Scientist: Our target is a Roadblock/LAMTOR2 domain-containing protein from unclassified Candidatus Kentron.

The target sequence is: MQMNTTPKQGREGRLNDMVQTAMDISKEIRGVAIVDTDGLPLALSIPDQVDEGHLGAMVATLLGAAEQMSTQLMGVSLEQTFVKSETGYVILNAIGEQAVIALLATDKIKLGLVFFELKKIIAQLEKILISE

The starting design, a 94-residue minibinder, is: SPYTLEELKERYEELMDKLSTLLQKADKLASNPEEDALLEKLAMKGVPSLDAIESIIKHRPGDLDGLEGNLDAFAGLIENEVRPAAEEIWEASQ

Backbone model:
């Protein structure tokens, strides 16, 4: 009997691992979603009370407006935008031109730490999305 | 530079992992606003190095000397500024 070797993960599995990696940056991160540019969730870990289709649609709407501002006013593609409220943040970071990662975080989040760790995560996500 | 682009990219990944480990461990142990502010400052100090390195890899991958120089500066930042500060947080938490 040959002991089973662990097969290489598919794209969905690798995206799920990256979602968990993002969740692990800080206890103040309460949700992570990777969404394509049309708002279709590719991988996520979000609170049960958050509707994933509604989240995807809201992310796509914000991304569209922010990308238009970046390209029309600054002449470059969007890198990052966020919404700050009294109780927390929604952070959107572009993953190349193919997708966006969205983080839901409390107001106690250390933004500098998150932005640093996101650079690592986005670099890996670009590799995953291109390798297909 | 005596190194290939791929060797320098591997060094970049190793330095990123080292910095991430230092910051995350210190973050879990930080216990007051002064330590929190220090961690934010240290994380932000690394961003210009990341931007410079990534810009060379993306737009000027043939500039191996520039890439190596930026990696050396990044390594210095990690070892001379980040690690000592993170270790003081770790030791204070013991």
């Amino acid at each position: 009997m040959q002991m089973n070797t662990t097969p290489k993960q598919g794209r969905e599995g690798r995206l799920n691992d990256m979602v968990q990696t993002a969740m692990d940056i800080s206890k103040e991160i309460r949700g992570v979603a990777i969404v394509d540019t049309d708002g279709l969730p590719l991988a996520l870990s979000i609170p049960d009370q958050v509707d994933e289709g509604h989240l995807g649609a809201m992310v796509a709407t914000l991304l569209g407006a922010a990308e238009q501002m970046s390209t029309q006013l600054m002449g470059v593609s969007l890198e990052q935008t966020f919404v700050k409220s009294e109780t927390g943040y929604v952070i959107l970071n572009a993953i190349g031109e193919q997708a966006v990662i969205a983080l839901l975080a409390t107001d106690k989040i250390k933004l500098g730490l998150v932005f640093f760790e996101l650079k690592k995560i986005i670099a890996q996500l670009e590799k995953i999305l291109i390798s297909e | 530079s005596p190194y290939t682009l791929e060797e320098l990219k591997e060094r970049y990944e190793e330095l990123m992992d080292k910095l991430s480990t230092l910051l995350q461990k210190a973050d879990k142990l930080a216990s007051n606003p002064e330590e929190d502010a220090l961690l934010e400052k240290l994380a932000m100090k690394g961003v210009p190095s990341l931007d410079a390195i990534e810009s060379i890899i993306k737009h000027r991958p043939g500039d191996l000397d520039g890439l190596e120089g930026n990696l050396d500066a990044f390594a210095g930042l990690i070892e001379n500024e980040v690690r000592p500060a993170a270790e003081e947080i770790w030791e204070a938490s013991q």

What does the site look like?

Colleague: It is mostly helical, with a nonpolar patch running from Leu111 to Phe116 and charged residues around it: Lys110, Glu117, Lys119, Lys120 and Lys127. The binder meets it with its first and second helices. All the structures and binding effects we discuss are computed, not measured.

Scientist: What does the swap L38P, in the binder's second helix, do?

Colleague: Predicted binding is essentially unchanged, so the starting design remains the current lead. Neither leucine nor proline makes steady contact with the target here. Proline can strain a helix, and contacts elsewhere do shift, but the gains and losses may cancel.

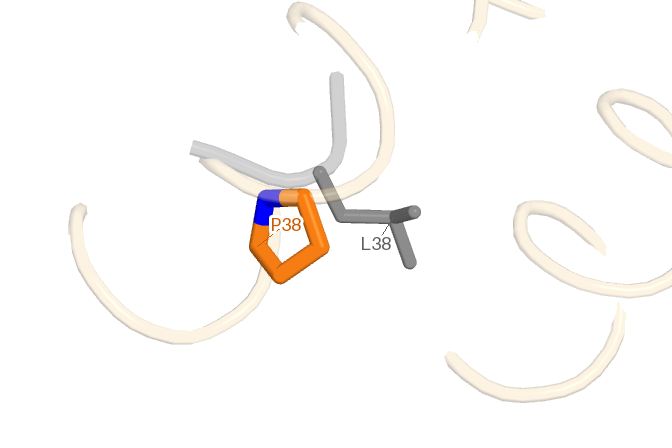
The binder's L38P swap, with the old side chain gray and the new one orange; target residues, blue in close-ups, are too distant to appear. Only one of the repeated predictions is pictured each time, with dashes for its possible hydrogen bonds; the text counts only contacts that most of the models share.

Scientist: How about S20Y in the first helix, with A43F and V47F in the second?

Colleague: That step is expected to reduce affinity. In the current lead, Ser20 hydrogen-bonds to target Glu117, and Ala43 rests against target Gly112. Aromatic rings may crowd these spots, but the variant has no reliable predicted pose to confirm that.

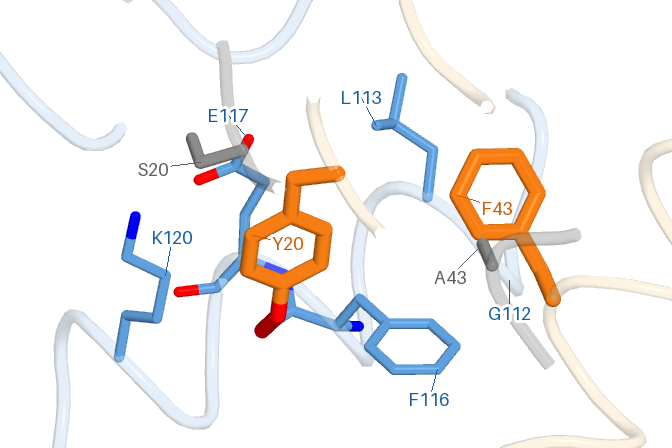
S20Y and A43F, with target Gly112, Leu113, Phe116, Glu117 and Lys120.

Scientist: And Q24L, E40D and L50M together?

Colleague: Predicted binding is improved, and this becomes the current lead. Binder Leu24 gives up glutamine's hydrogen bond to target Glu117, but still lies against that residue and also reaches Leu113. The binder's shorter Asp40 loses contact with target Leu111 while keeping hydrogen bonds to the backbone of Gly112 and Leu113. Binder Met50 touches target Phe116 and Lys119, as leucine did. Extra nonpolar contact may help, though no single swap can take the credit.

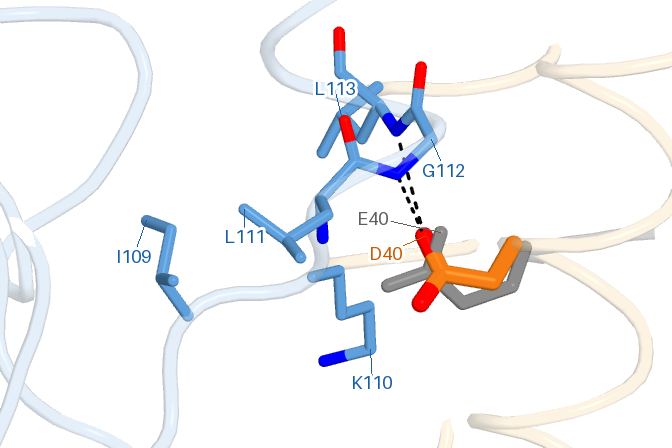
E40D beside the target stretch from Ile109 to Leu113.

Scientist: What happens with D36Y and V47D, both in the second helix?

Colleague: They leave predicted binding about the same and are not kept. Binder Tyr36 still leans on target Lys110 but cannot form aspartate's salt bridge, and Asp47 loses valine's contact with target Lys119. New contacts from binder Leu39 and Ala43 may compensate.

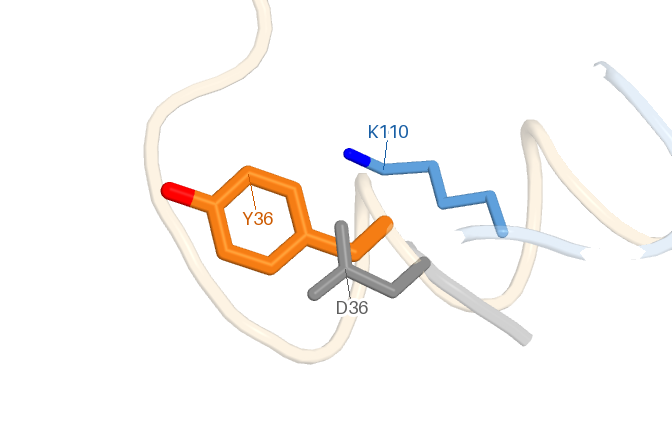
D36Y next to target Lys110.

Scientist: What about L19V, S20A and D40N?

Colleague: Predicted binding is greatly reduced. No dependable pose emerges, so the reasons are inferences. Alanine lacks the hydroxyl that binder Ser20 offers target Glu117, and asparagine removes the charge from binder Asp40, which could weaken its hydrogen bonds to the target backbone.

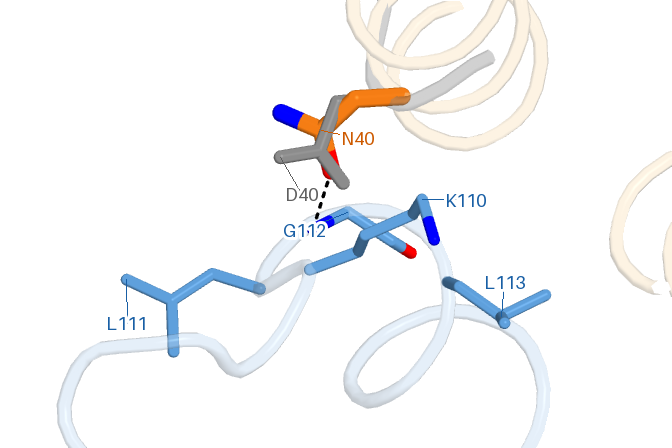
D40N with target Lys110, Leu111, Gly112 and Leu113.

Scientist: And L19Q alone, in the first helix?

Colleague: No real change in affinity is expected, and the current lead stays. Glutamine lies against target Phe116 as leucine did, although some contacts elsewhere drop away. This suggests that binder position 19 need not be hydrophobic.

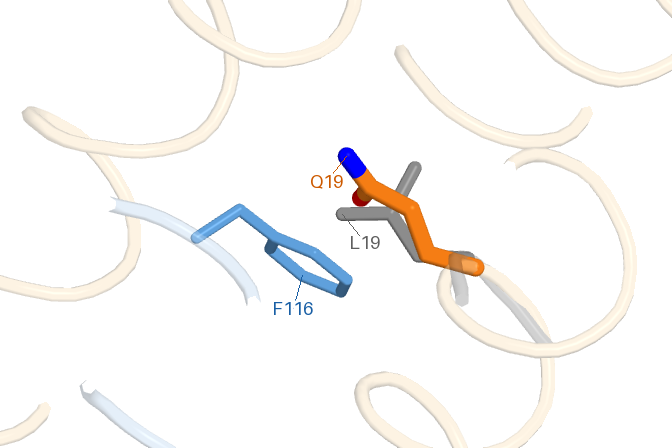
L19Q beside target Phe116.

Scientist: How does the step with L19I, S20H and M50E fare?

Colleague: It is expected to reduce affinity sharply. The binder cannot be placed with confidence, so its new contacts are unknown. Histidine may be too bulky for Ser20's spot, and glutamate puts a charge where Met50 meets the ring of target Phe116.

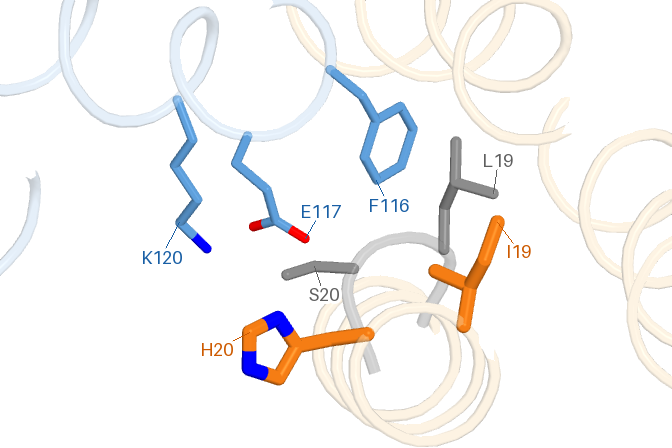
S20H and L19I, with target Phe116, Glu117 and Lys120.

Scientist: What if L19V is paired with L24V?

Colleague: Predicted binding is reduced. Binder Val19 still reaches target Phe116, but Val24 loses target Leu113 and only grazes Glu117. Valine is shorter than leucine and less suited to helices, so either swap could contribute.

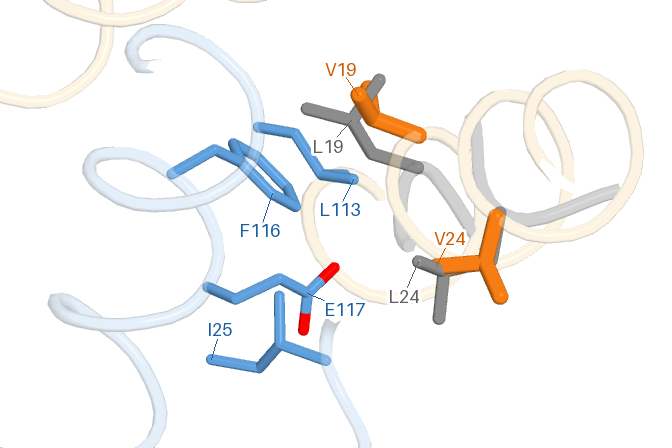
L24V and L19V, with target Ile25, Leu113, Phe116 and Glu117.

Scientist: What do D40I, V47Y and M50E give?

Colleague: A large reduction in predicted binding, with no trustworthy pose. An isoleucine side chain cannot accept the backbone hydrogen bonds that binder Asp40 does. That is a plausible cause, though the added bulk at position 47 and charge at 50 may also matter.

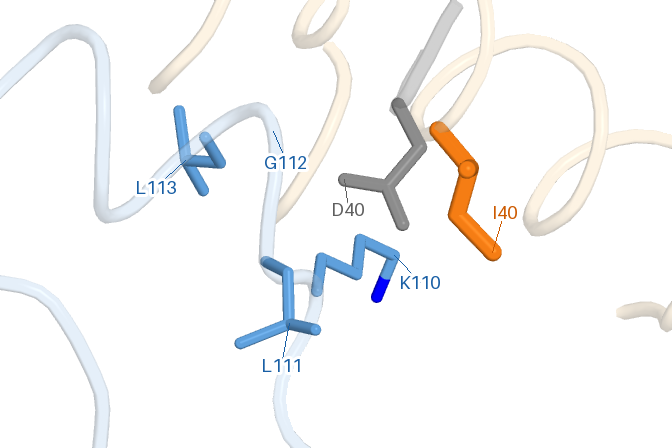
D40I laid onto the earlier design's pose, with target Lys110 through Leu113.

Scientist: And L19Q with D40L and E54D?

Colleague: Together they are expected to reduce affinity greatly, and the pose is uncertain. L19Q was tolerated alone, which points toward the other swaps. Leucine removes the hydrogen-bonding group at binder position 40, while shortening Glu54 may strain its salt bridge to target Lys119.

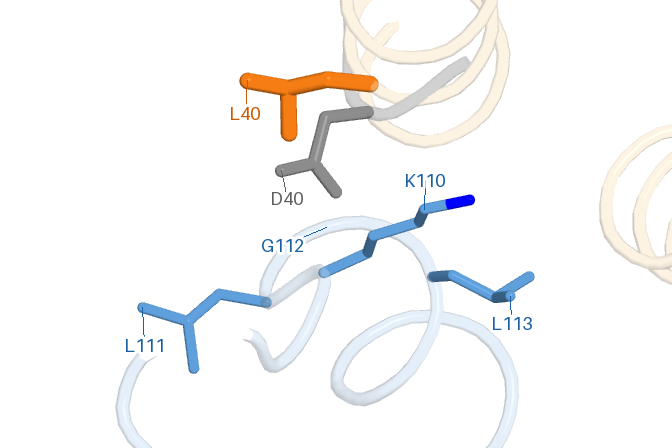
D40L with target Lys110, Leu111, Gly112 and Leu113.

Scientist: What comes of D27V and D40M?

Colleague: Predicted binding is strongly reduced, and no convincing pose is found. In the current lead, Asp27 forms a salt bridge with target Lys110, and Asp40 lies against the same lysine. Making both nonpolar probably deprives that lysine and the nearby backbone of polar partners.

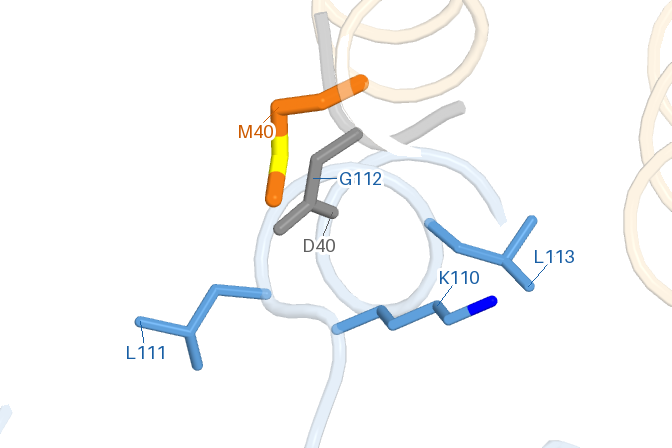
D40M beside target residues Lys110 through Leu113.

Scientist: How about L39V alone, in the second helix?

Colleague: It is expected to enhance affinity and joins the current lead. Binder Leu39 had no steady target contact, and valine only brushes target Lys110, while binder Met44 loses touch with target Phe115. The contacts don't explain this gain.

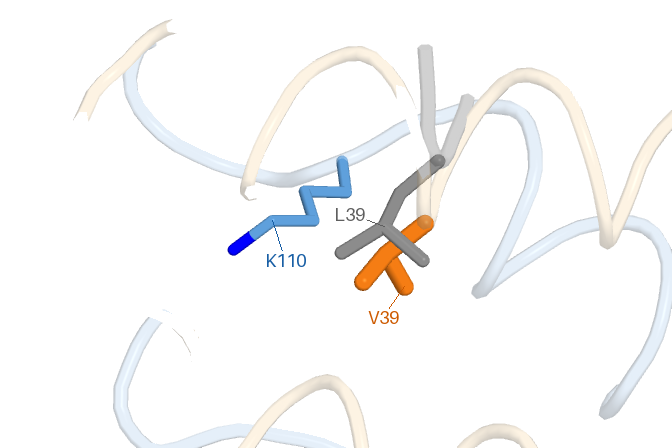
L39V near target Lys110.

Scientist: What does L23A do in the first helix?

Colleague: It reduces predicted binding. Binder Leu23 nestles against target Leu113 and Phe116, whereas alanine hardly reaches Leu113. As this is the only swap, the lost hydrophobic contact is the likely reason.

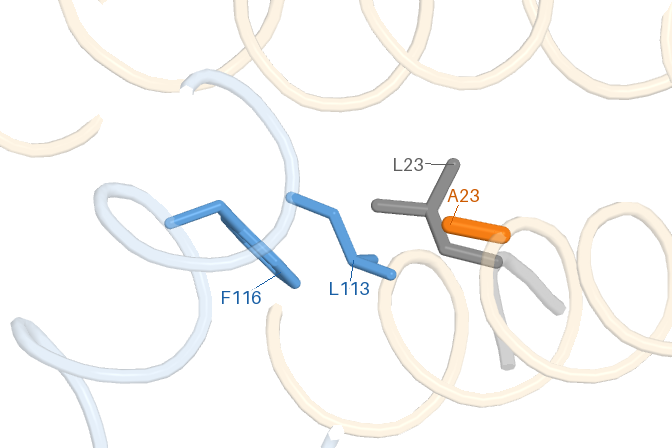
L23A with target Leu113 and Phe116.

Scientist: And D36Y combined with E54Y?

Colleague: Predicted binding is greatly reduced. Binder Tyr36 stays against target Lys110 without a salt bridge, and Tyr54 gives up the bridge to target Lys119 for a faint touch on Glu126. D36Y was tolerated earlier in a different combination, so the cost may come from E54Y or from losing the bridges together.

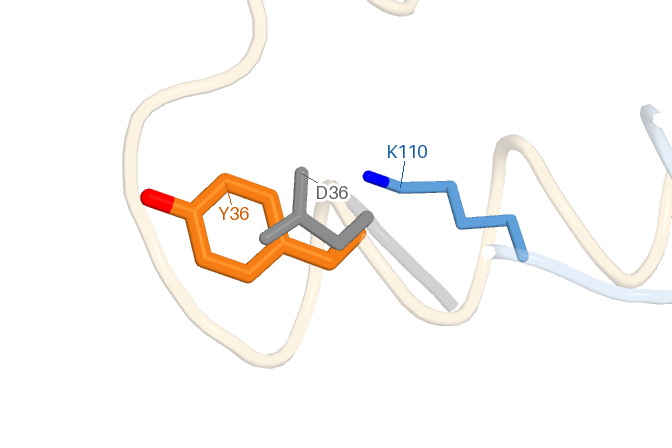
D36Y beside target Lys110.

Scientist: What about L19G with M44W?

Colleague: This step is expected to enhance affinity greatly, and it becomes the current lead. Binder Met44 touched only target Gly112, whereas tryptophan spreads across Leu111, Gly112 and Phe115. Binder Gly19 all but leaves target Phe116. Among other shifts, binder Leu24 gains target Ile25 and Val47 gains target Phe115, while Leu23 loses target Leu113. The broad ring covering nonpolar surface is an appealing explanation, but neither swap appears alone.

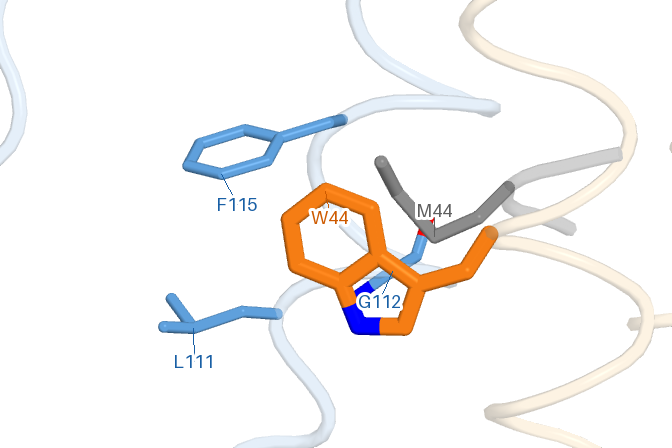
M44W with target Leu111, Gly112 and Phe115.

Scientist: What do G19F and W44Y do at those same positions?

Colleague: Predicted binding is reduced. Binder Phe19 restores contact with target Phe116, and Tyr44 meets the same residues as tryptophan, but Leu24 and Val47 lose their new contacts. Tyrosine may cover the patch less fully, or phenylalanine may keep the helices from settling as closely.

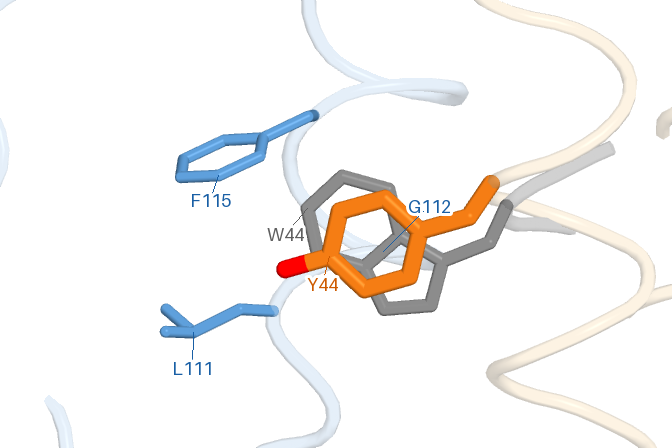
W44Y with target Leu111, Gly112 and Phe115.

Scientist: How do A43M and V47A fare in the second helix?

Colleague: They are expected to reduce affinity sharply. Binder Ala47 loses valine's contacts with target Phe115 and Phe116. Binder Met43 still touches target Gly112 and Leu113, but Asp40 loses its hydrogen bond to the latter's backbone, so the longer side chain may be wedging the surfaces apart.

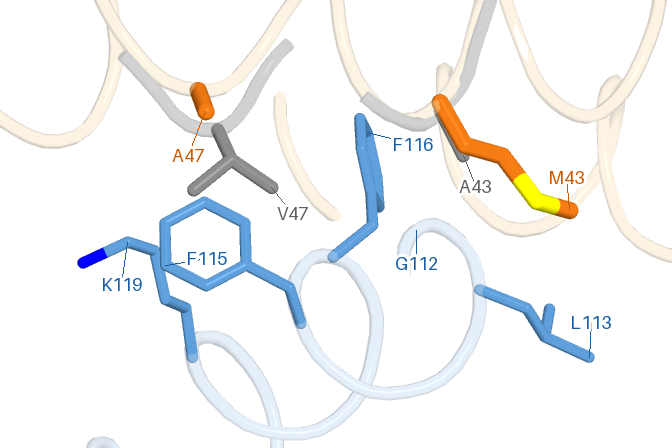
A43M and V47A, with target Gly112, Leu113, Phe115, Phe116 and Lys119.

Scientist: And A43M with V47D and E54Y?

Colleague: Predicted binding is again much reduced. Binder Met43 keeps alanine's partners, while Asp47 trades the target's phenylalanines for a salt bridge to its Lys119. Binder Tyr54 leaves that lysine and hydrogen-bonds to target Glu126. The new polar contacts apparently cannot repay what is lost.

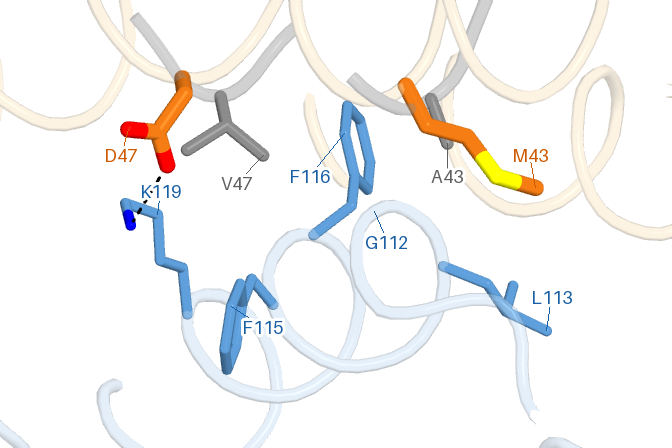
A43M and V47D, with target Gly112, Leu113, Phe115, Phe116 and Lys119.

Scientist: What does D17N do in the first helix?

Colleague: Predicted binding is about unchanged, so the current lead keeps Asp17. Asparagine gives up the salt bridge to target Lys120 and scarcely touches it, while binder Ser20 gains a hydrogen bond to that lysine. Either the bridge adds little or the new bond offsets its loss.

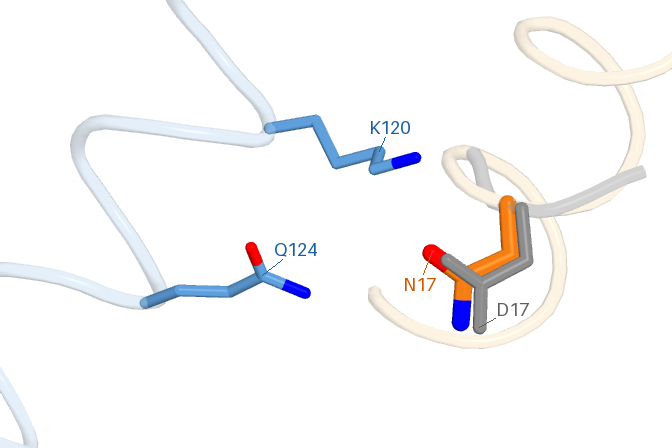
D17N with target Lys120 and Gln124.

Scientist: Which design comes out best overall?

Colleague: The one carrying L19G, Q24L, L39V, E40D, M44W and L50M. Its predicted binding is greatly improved over the start, and its interface is modelled with confidence.

Its sequence is: SPYTLEELKERYEELMDKGSTLLLKADKLASNPEEDALVDKLAWKGVPSMDAIESIIKHRPGDLDGLEGNLDAFAGLIENEVRPAAEEIWEASQ

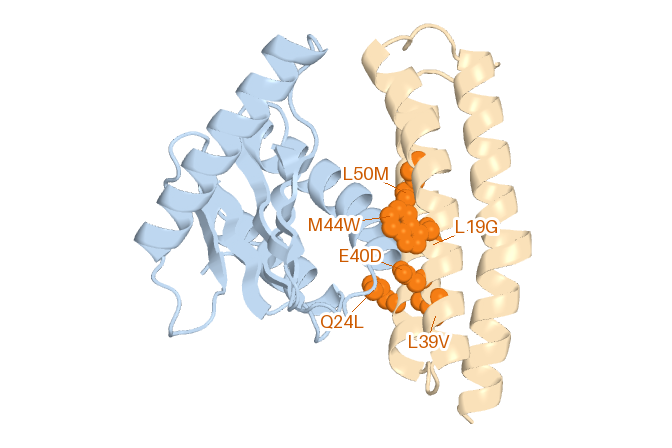
The whole final complex, with the target pale blue, the binder pale orange and side chains that differ from the start as orange spheres.

Scientist: So what does this target want from a binder?

Colleague: The predictions favor a closely fitted nonpolar center over target Leu111 to Phe116. On the binder, that means leucines at 23 and 24, a small alanine at 43, a broad tryptophan at 44, valine at 47 and methionine at 50. Position 19 can be as small as glycine, at least alongside Trp44, and valine is preferred to leucine at 39 for unclear reasons.

Around that center, they favor polar partners: binder Asp40 for the backbone of target Gly112 and Leu113, Ser20 for target Glu117, Asp27 and Asp36 for target Lys110, and Asp51 and Glu54 for target Lys119. The binder's charge at 17 looks dispensable, and that at 36 may be too.

They disfavor trimming binder Leu23, as well as combinations that remove the acid at 40, replace Glu54, enlarge 20 or 43, shorten 24 or 47, or put a charge at 50. Those combinations leave each swap's share uncertain, and whether any of these designs really binds is unknown.